Designing a nanobody against a LuxR family regulator

The target is a two component transcriptional regulator of the LuxR family from Nitrolancea hollandica Lb.

Target sequence: MNTSSSPPAEISPARLVIVDDHALVREGLRSMLEAEPDLHIAGEAANGREAIELCRRLRPDVVLMDLRMPVMDGIAATRRIKAEYPSTHVIILTIRDSPDYLTEAREAGADAYLLKEVSHQEIAATIRHVLQRQPVRQQWRL

Starting nanobody, numbered sequentially along the chain: DVQLVESGGGLVQPGGSLRLSCAASESISGVLMMAWYRQGPGEQRELVAVIMSNGATVYADSVKGRFTISRDNAKNMVYLLMSNLRPEDTAVYYCNRRFAPPWGQGTQVTVSS

This is the structural model for those sequences.
Amino acid sequence: MNTSSSPPAEISPARLVIVDDHALVREGLRSMLEAEPDLHIAGEAANGREAIELCRRLRPDVVLMDLRMPVMDGIAATRRIKAEYPSTHVIILTIRDSPDYLTEAREAGADAYLLKEVSHQEIAATIRHVLQRQPVRQQWRL
Amino acid sequence: DVQLVESGGGLVQPGGSLRLSCAASESISGVLMMAWYRQGPGEQRELVAVIMSNGATVYADSVKGRFTISRDNAKNMVYLLMSNLRPEDTAVYYCNRRFAPPWGQGTQVTVSS
């Protein structure tokens, strides 16, 4: 039955910010994710302080946040972003699978926690998953 | 944990070519990123090439156009084909999937006339 009432596809790419202190990692993530027609990299940051500034200027839909960075780490940045821009989703993308980091990320308000060792399909799927939710205090939390 | 073993280094003349290999102890087909780093004498470790799980590749400016990273998921291998080698490419080369320690022993590449 092809009459199911899916909403018409409004292709407005999700606006992403990539935060990682390695420039080549950011470039690789951009190249990989921009191959997806529903994703667009709106900005990049090398540390948490720059990430917060980009969120102010760009109001992205999703931030892909590394944890360990100079200047300001990703936990501190996530806490600030979620407090100041609660409709911006934060996905942690890190090398660490420590239960302590997962707990800290959740308490900081991160929307998801991924290892850099996951596939690009898993990253894209996670982005799409968090974007099916409304700003955290409206639809998904009520 | 996945073990990564680098090999294929050696002594080459300027302008020469060399192919480095990285053998993984487990499947790499689902691994987001595989990378080659290098560390020259007295230098900090430098990321030189990345290959993403979808096949996309990224290179440092210093090696762009001369180095090619590739992966063979069926063999759990990552390669670095180095062409038109220069003395400044002299370094220990490391394969890594975590972008962080631990590091393997690496494989020495020496470019000298």
């Amino acid at each position: 039955m092809n009459t199911s009432s899916s909403p018409p596809a409004e292709i407005s790419p999700a606006r992403l910010v990539i935060v990682d202190d390695h420039a080549l990692v950011r470039e690789g993530l951009r190249s990989m994710l921009e191959a997806e027609p529903d994703l667009h990299i709106a900005g990049e940051a090398a540390n948490g302080r720059e990430a917060i500034e980009l969120c102010r200027r760009l109001r992205p839909d999703v931030v892909l946040m590394d944890l360990r960075m100079p200047v300001m780490d990703g936990i501190a940045a996530t806490r600030r972003i979620k407090a100041e821009y609660p409709s911006t989703h934060v996905i942690i993308l890190t090398i660490r699978d420590s239960p302590d980091y997962l707990t800290e990320a959740r308490e900081a308000g991160a929307d998801a926690y991924l290892l850099k060792e996951v596939s690009h399909q898993e990253i894209a799927a996670t982005i799409r998953h968090v974007l099916q939710r409304q700003p955290v205090r409206q639809q998904w939390r009520l | 944990d996945v073990q990564l073993v680098e090999s294929g280094g050696g002594l080459v003349q300027p302008g020469g070519s060399l192919r480095l290999s990285c053998a993984a102890s487990e499947s790499i087909s689902g691994v987001l990123m595989m990378a080659w780093y290098r560390q020259g004498p007295g230098e900090q470790r430098e990321l030189v090439a990345v290959i993403m799980s979808n096949g996309a590749t990224v290179y440092a400016d210093s090696v762009k156009g001369r180095f090619t990273i590739s992966r063979d998921n069926a063999k759990n291998m990552v390669y670095l084909l180095m062409s038109n080698l220069r003395p400044e490419d002299t370094a220990v080369y490391y394969c890594n999937r975590r972008f962080a320690p631990p590091w393997g022993q690496g494989t020495q590449v020496t470019v000298s006339s």

All structures and outcomes here are computed, not measured in an assay.

Problem: With the starting nanobody as the reference, what does S53D+N54F+F99Y do in CDR2 and CDR3?

Solution: Computed binding goes down sharply, and the candidate has no reliable pose. In the reference, Ser53 hydrogen-bonds to the target's His120, Asn54 lies against target Met32 and His120, and Phe99 against target Val25. Added charge, bulk or a hydroxyl could disturb these contacts, but the effects cannot be separated.

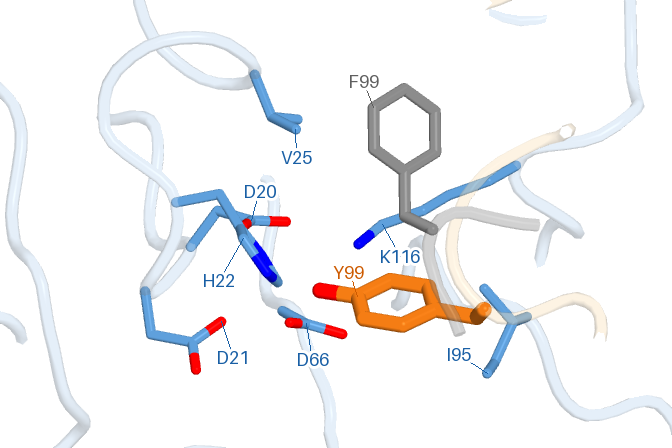
F99Y overlaid on the reference pose near target His22, Val25 and Lys116, with the old side chain gray, the new one orange and target residues blue. In every panel, a dashed line is a polar contact in that particular model; only those that persist from model to model count as bonds in the text.

Problem: How does V50D in CDR2 fare?

Solution: The mutation is computed to be highly unfavorable, with no dependable pose. The binder's Val50 only grazes target Leu24, so lost contact explains little. A charge beside this hydrophobic residue may be costly, or aspartate may unsettle the nanobody itself.

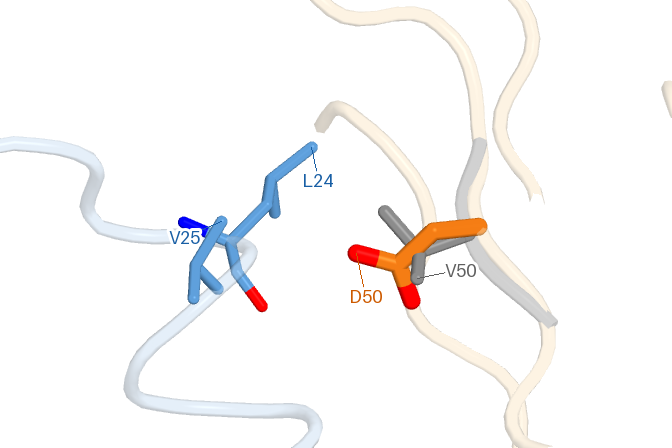
V50D overlaid on the reference pose near target Leu24 and Val25.

Problem: What follows from G30A+L32T in CDR1, combined with Y59V in CDR2?

Solution: This candidate is predicted to bind far worse, and its placement is uncertain. The binder's Gly30 and Leu32 make backbone hydrogen bonds to target Ser119 and Val118, respectively, while Tyr59 just brushes target Leu24. Leu32 also nestles among target Met32, Lys116, His120 and Ile123. Polar threonine may suit that largely hydrophobic spot poorly, though it is not tested alone.

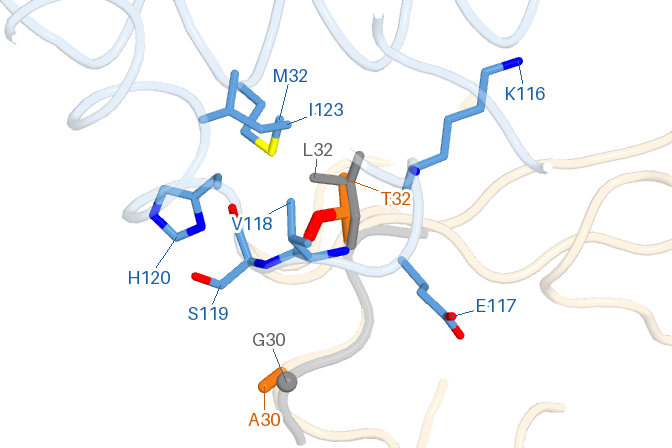
L32T and G30A beside target Met32, Val118, Ser119 and Ile123.

Problem: What is the effect of A56V in CDR2?

Solution: Computed binding goes up. The binder's Ala56 hardly reaches Ser31 on a target helix, whereas valine rests against it, probably filling a small gap with its extra methyl groups. This candidate becomes the reference.

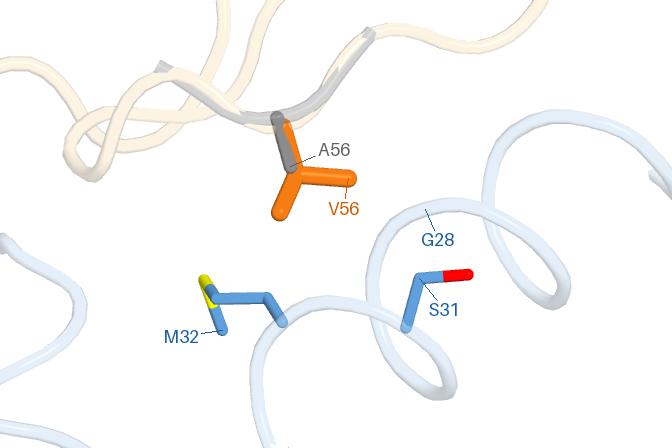
A56V beside target Gly28, Ser31 and Met32.

Problem: How does Y59F in CDR2 compare?

Solution: Predicted binding is essentially unchanged. Either ring only skims target Leu24, suggesting that the hydroxyl contributes little. The reference keeps Tyr59.

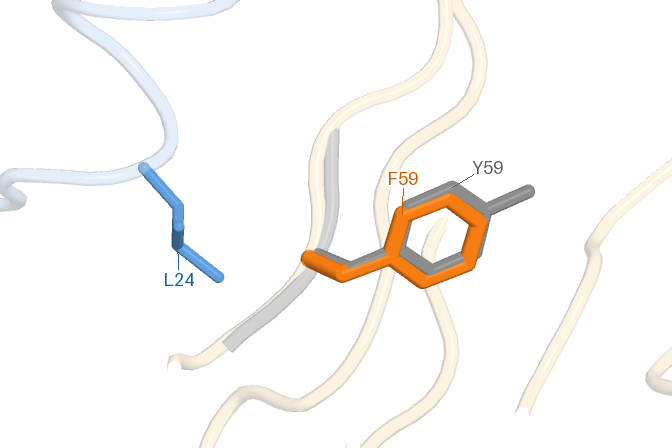
Y59F beside target Leu24.

Problem: What happens with L32E+M52E+R98K, spanning all three CDRs?

Solution: The combination is computed to be very unfavorable, and no trustworthy pose emerges. Besides replacing the binder's Leu32, it replaces Met52, which covers target Gly28, Leu29 and Met32, and Arg98, which in this reference forms a salt bridge with target Glu117. Lysine preserves that positive charge, so burying glutamates against hydrophobic surface is the likelier, though unproven, cause.

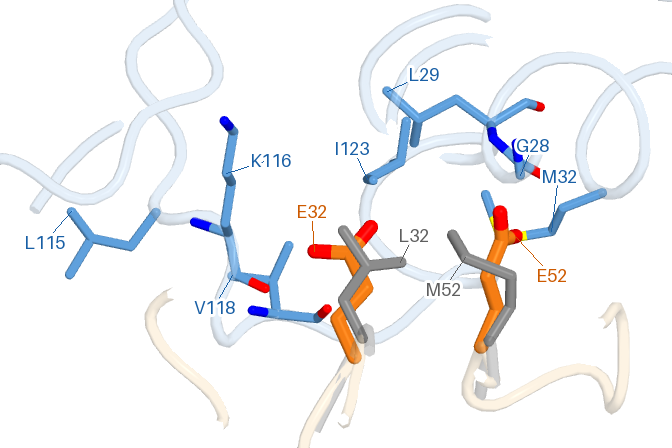
L32E and M52E overlaid on the reference pose near target Leu29, Met32 and Ile123.

Problem: What comes of L32F in CDR1 with R97T+F99V in CDR3?

Solution: The candidate is predicted to bind worse. The binder's Phe32 reaches target Leu29 and Leu93 but gives up Lys116, His120 and the backbone bond to Val118. Thr97 barely meets target Ile95, forfeiting arginine's salt bridge to Glu117. Val99 touches target His22 instead of Val25, and the binder's Val58 leaves target Gly28. Any of these shifts could contribute.

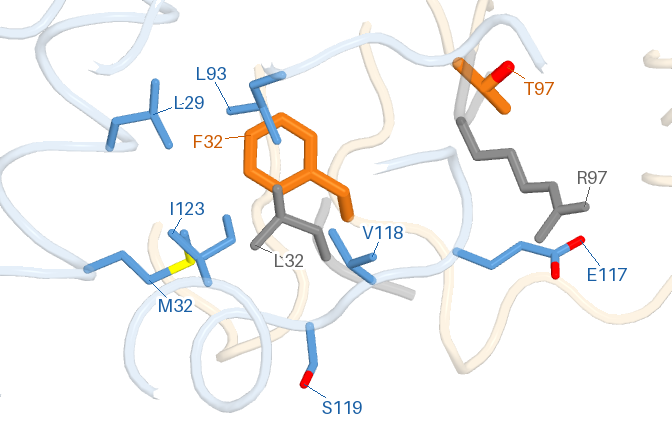
L32F and R97T near target Leu29, Met32, Leu93 and Glu117.

Problem: What does L32V in CDR1 do by itself?

Solution: Computed binding goes down. Valine still touches target Met32 and Lys116, and meets Glu117 through Ser119, but loses His120, Ile123 and the backbone bond to Val118. The hydrogen bonds from the binder's Gly30 and Ser53 to the target backbone also vanish. In this setting, the shorter side chain seems to change how the loop sits.

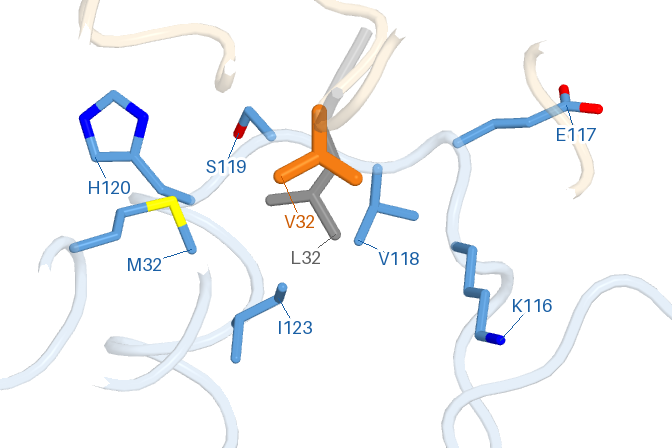
L32V beside target Met32, Lys116, Val118 and Ile123.

Problem: How does N54R in CDR2 turn out?

Solution: It is computed to be unfavorable. Arginine keeps asparagine's contacts with target Met32 and His120, adding a salt bridge to Glu36 and a hydrogen bond to His120. However, the binder's Gly30, Leu32 and Ser53 lose their bonds to the target backbone, which apparently costs more than an exposed ion pair repays.

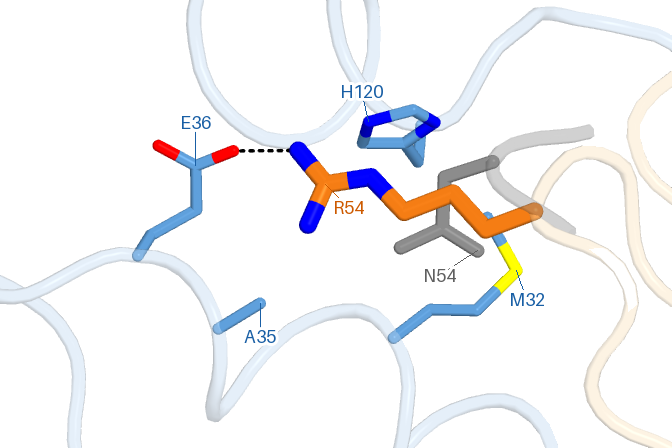
N54R beside target Met32, Glu36 and His120.

Problem: What is the result of V31K in CDR1?

Solution: Computed binding stays about level. Like valine, lysine scarcely touches target Glu117 and Val118, and no salt bridge forms despite the nearby opposite charge. The reference retains Val31.

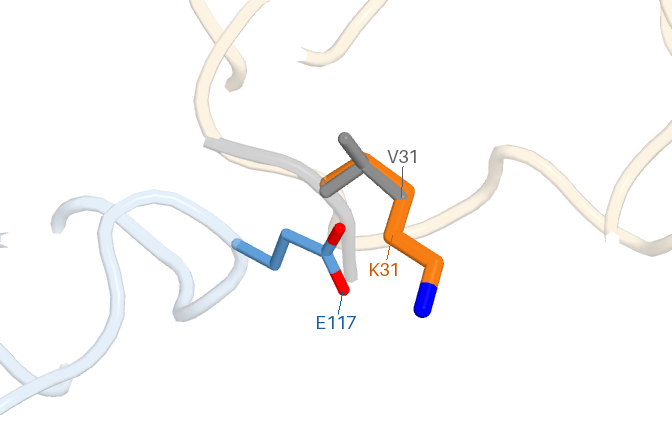
V31K beside target Glu117.

Problem: Where does M52L in CDR2 leave the design?

Solution: The candidate is predicted to bind about as well as the reference. Leucine covers target Gly28 and Met32 but loses Leu29, which the binder's Met33 picks up. Hydrophobic coverage appears to be preserved, and Met52 stays.

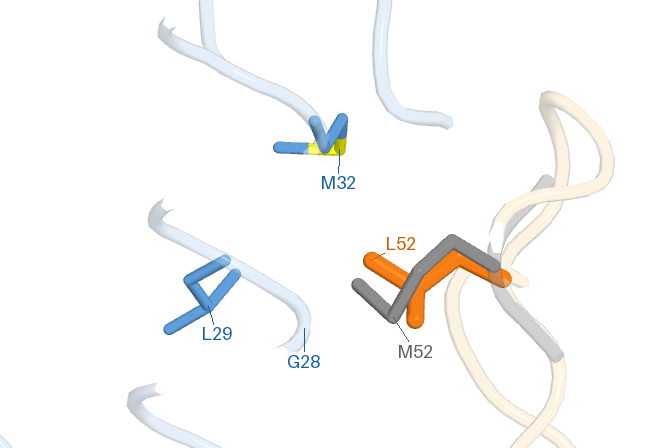
M52L beside target Gly28, Leu29 and Met32.

Problem: What does R98Q do in CDR3?

Solution: The nanobody is predicted to bind better. Arginine's salt bridge to target Glu117 gives way to faint contacts with Ile95 and Glu117, while the binder's Ser53 settles against target Ser119. These contacts do not fully explain the gain. Arg98 lay near target Arg96 in the starting structure, so a neutral side chain may relieve repulsion. The new reference carries A56V+R98Q.

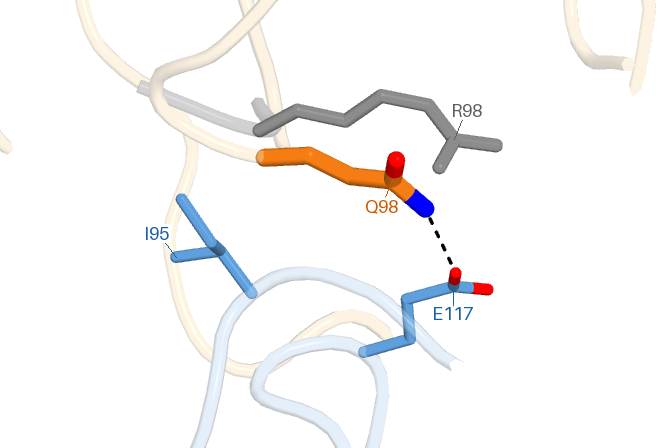
R98Q beside target Ile95 and Glu117.

Problem: What is the effect of G30H in CDR1?

Solution: There is no appreciable change in computed binding. Histidine keeps glycine's backbone hydrogen bond to target Ser119, an interaction that needs no particular side chain. The mutation is not carried forward.

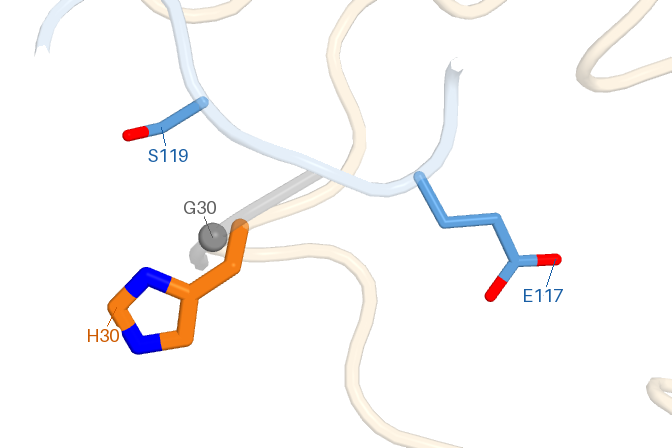
G30H beside target Glu117 and Ser119.

Problem: How does V58Y in CDR2 fare?

Solution: Computed binding goes down steeply, leaving no credible pose. The binder's Val58 sits against Leu24, Glu27 and Gly28 on a target helix, where a large aromatic ring probably cannot fit.

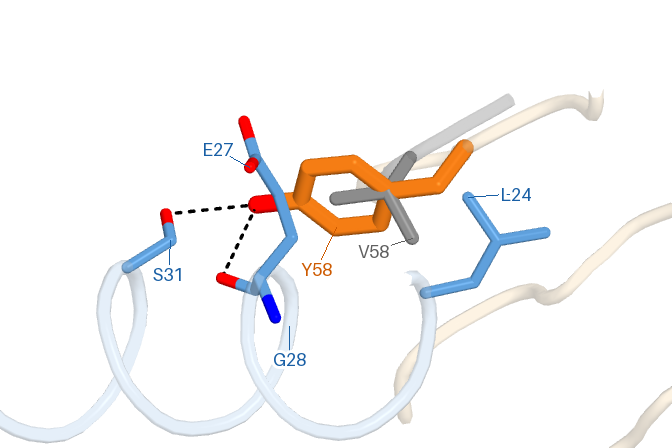
V58Y beside target Leu24, Glu27, Gly28 and Ser31.

Problem: What happens with G30N+L32V in CDR1 and P101S in CDR3?

Solution: Together they are computed to be favorable. The backbone bond from binder position 30 moves from target Ser119 to Val118. Val32 loses leucine's contact with target Leu93 but holds Met32, Lys116 and Ile123, and its backbone now bonds to Lys116 as well as Val118. Ser101 makes no lasting contact, whereas the Pro101 backbone bonded to target Arg96. Elsewhere, the binder's Gln98 gains target Val25 and Val58 loses target Gly28.

Closer backbone pairing may explain the gain, but no single mutation can be credited. L32V was unfavorable alone on an earlier reference, so its effect seems to depend on context. This candidate becomes the reference.

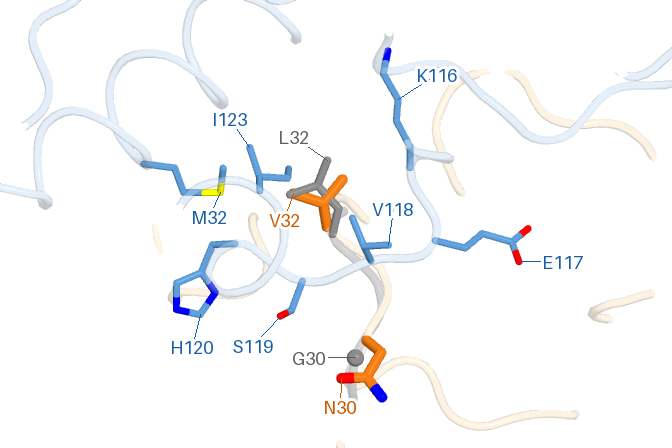
L32V and G30N beside target Met32, Lys116, Val118 and Ile123.

Problem: What follows from V58A in CDR2?

Solution: The computed effect is roughly neutral. Alanine keeps valine's contact with target Glu27 and loses Leu24. Given the tyrosine result, this position appears to tolerate shrinking more readily than enlargement. The reference keeps Val58.

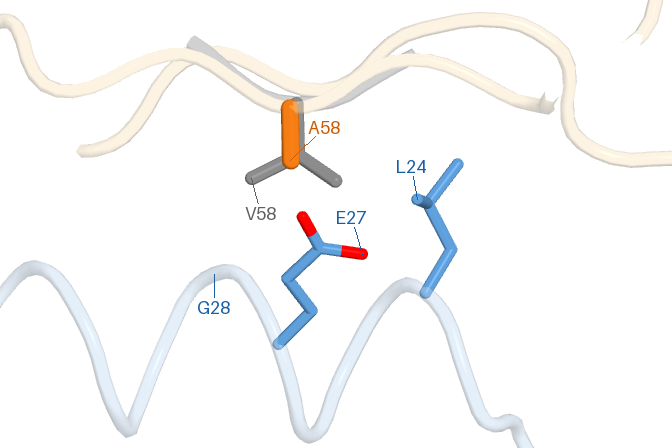
V58A beside target Leu24, Glu27 and Gly28.

Problem: How does S53H in CDR2 compare?

Solution: The candidate is predicted to bind much worse. Histidine still touches target Ser119, and it presses against and hydrogen-bonds to His120. However, serine's bond to the His120 backbone disappears, as does the binder's Asn54 backbone bond to that residue. The ring is probably too bulky for this close approach, so Ser53 stays.

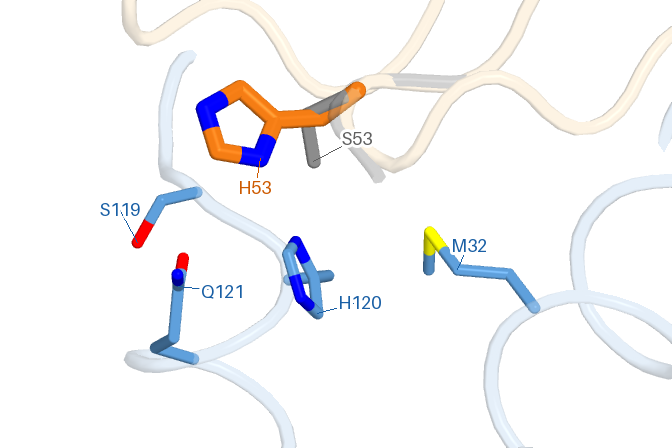
S53H beside target Ser119, His120 and Gln121.

The best design overall carries G30N+L32V+A56V+R98Q+P101S. It is predicted to bind far better than the starting nanobody, with a confidently modelled interface.

Final sequence: DVQLVESGGGLVQPGGSLRLSCAASESISNVVMMAWYRQGPGEQRELVAVIMSNGVTVYADSVKGRFTISRDNAKNMVYLLMSNLRPEDTAVYYCNRQFASPWGQGTQVTVSS

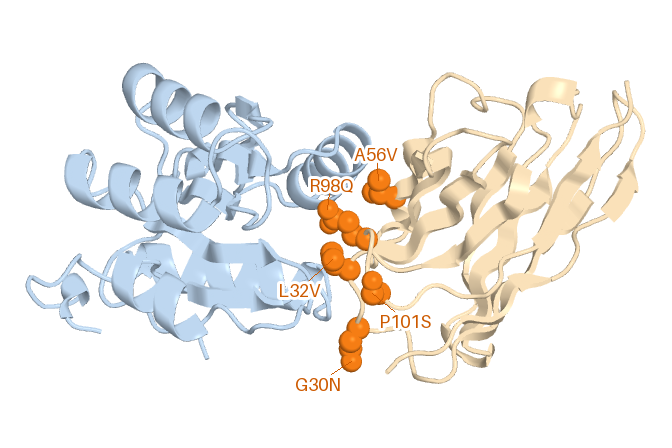
The final complex, with the target pale blue, the binder pale orange and side chains that differ from the start as orange spheres.

The predictions favor a binder that follows the target backbone from Lys116 to His120 while covering the helix from Leu24 to Met32. Binder positions 30 and 32 supply the backbone pairing, with an aliphatic side chain at 32 against target Met32 and Ile123. Small, polar Ser53 and Asn54 hold target His120. Along the helix, the favored binder residues are methionine or leucine at 52, valine at 56 and something small at 58, supported by hydrophobic Met33 and framework Leu47.

In CDR3, the favored design keeps Arg97 paired with target Glu117 and Phe99 against target His22, though neither is tested alone. Neutral Gln98 hydrogen-bonds to target Asp20 and Lys116 in the final model. Binder positions 30, 31 and 59 tolerate some substitutions. The predictions disfavor bulky rings at 53 and 58, arginine at 54, aspartate at 50 and, less certainly, charged or polar residues at 32 and 52. A new side-chain contact is not expected to help if it costs hydrogen bonds to the target backbone.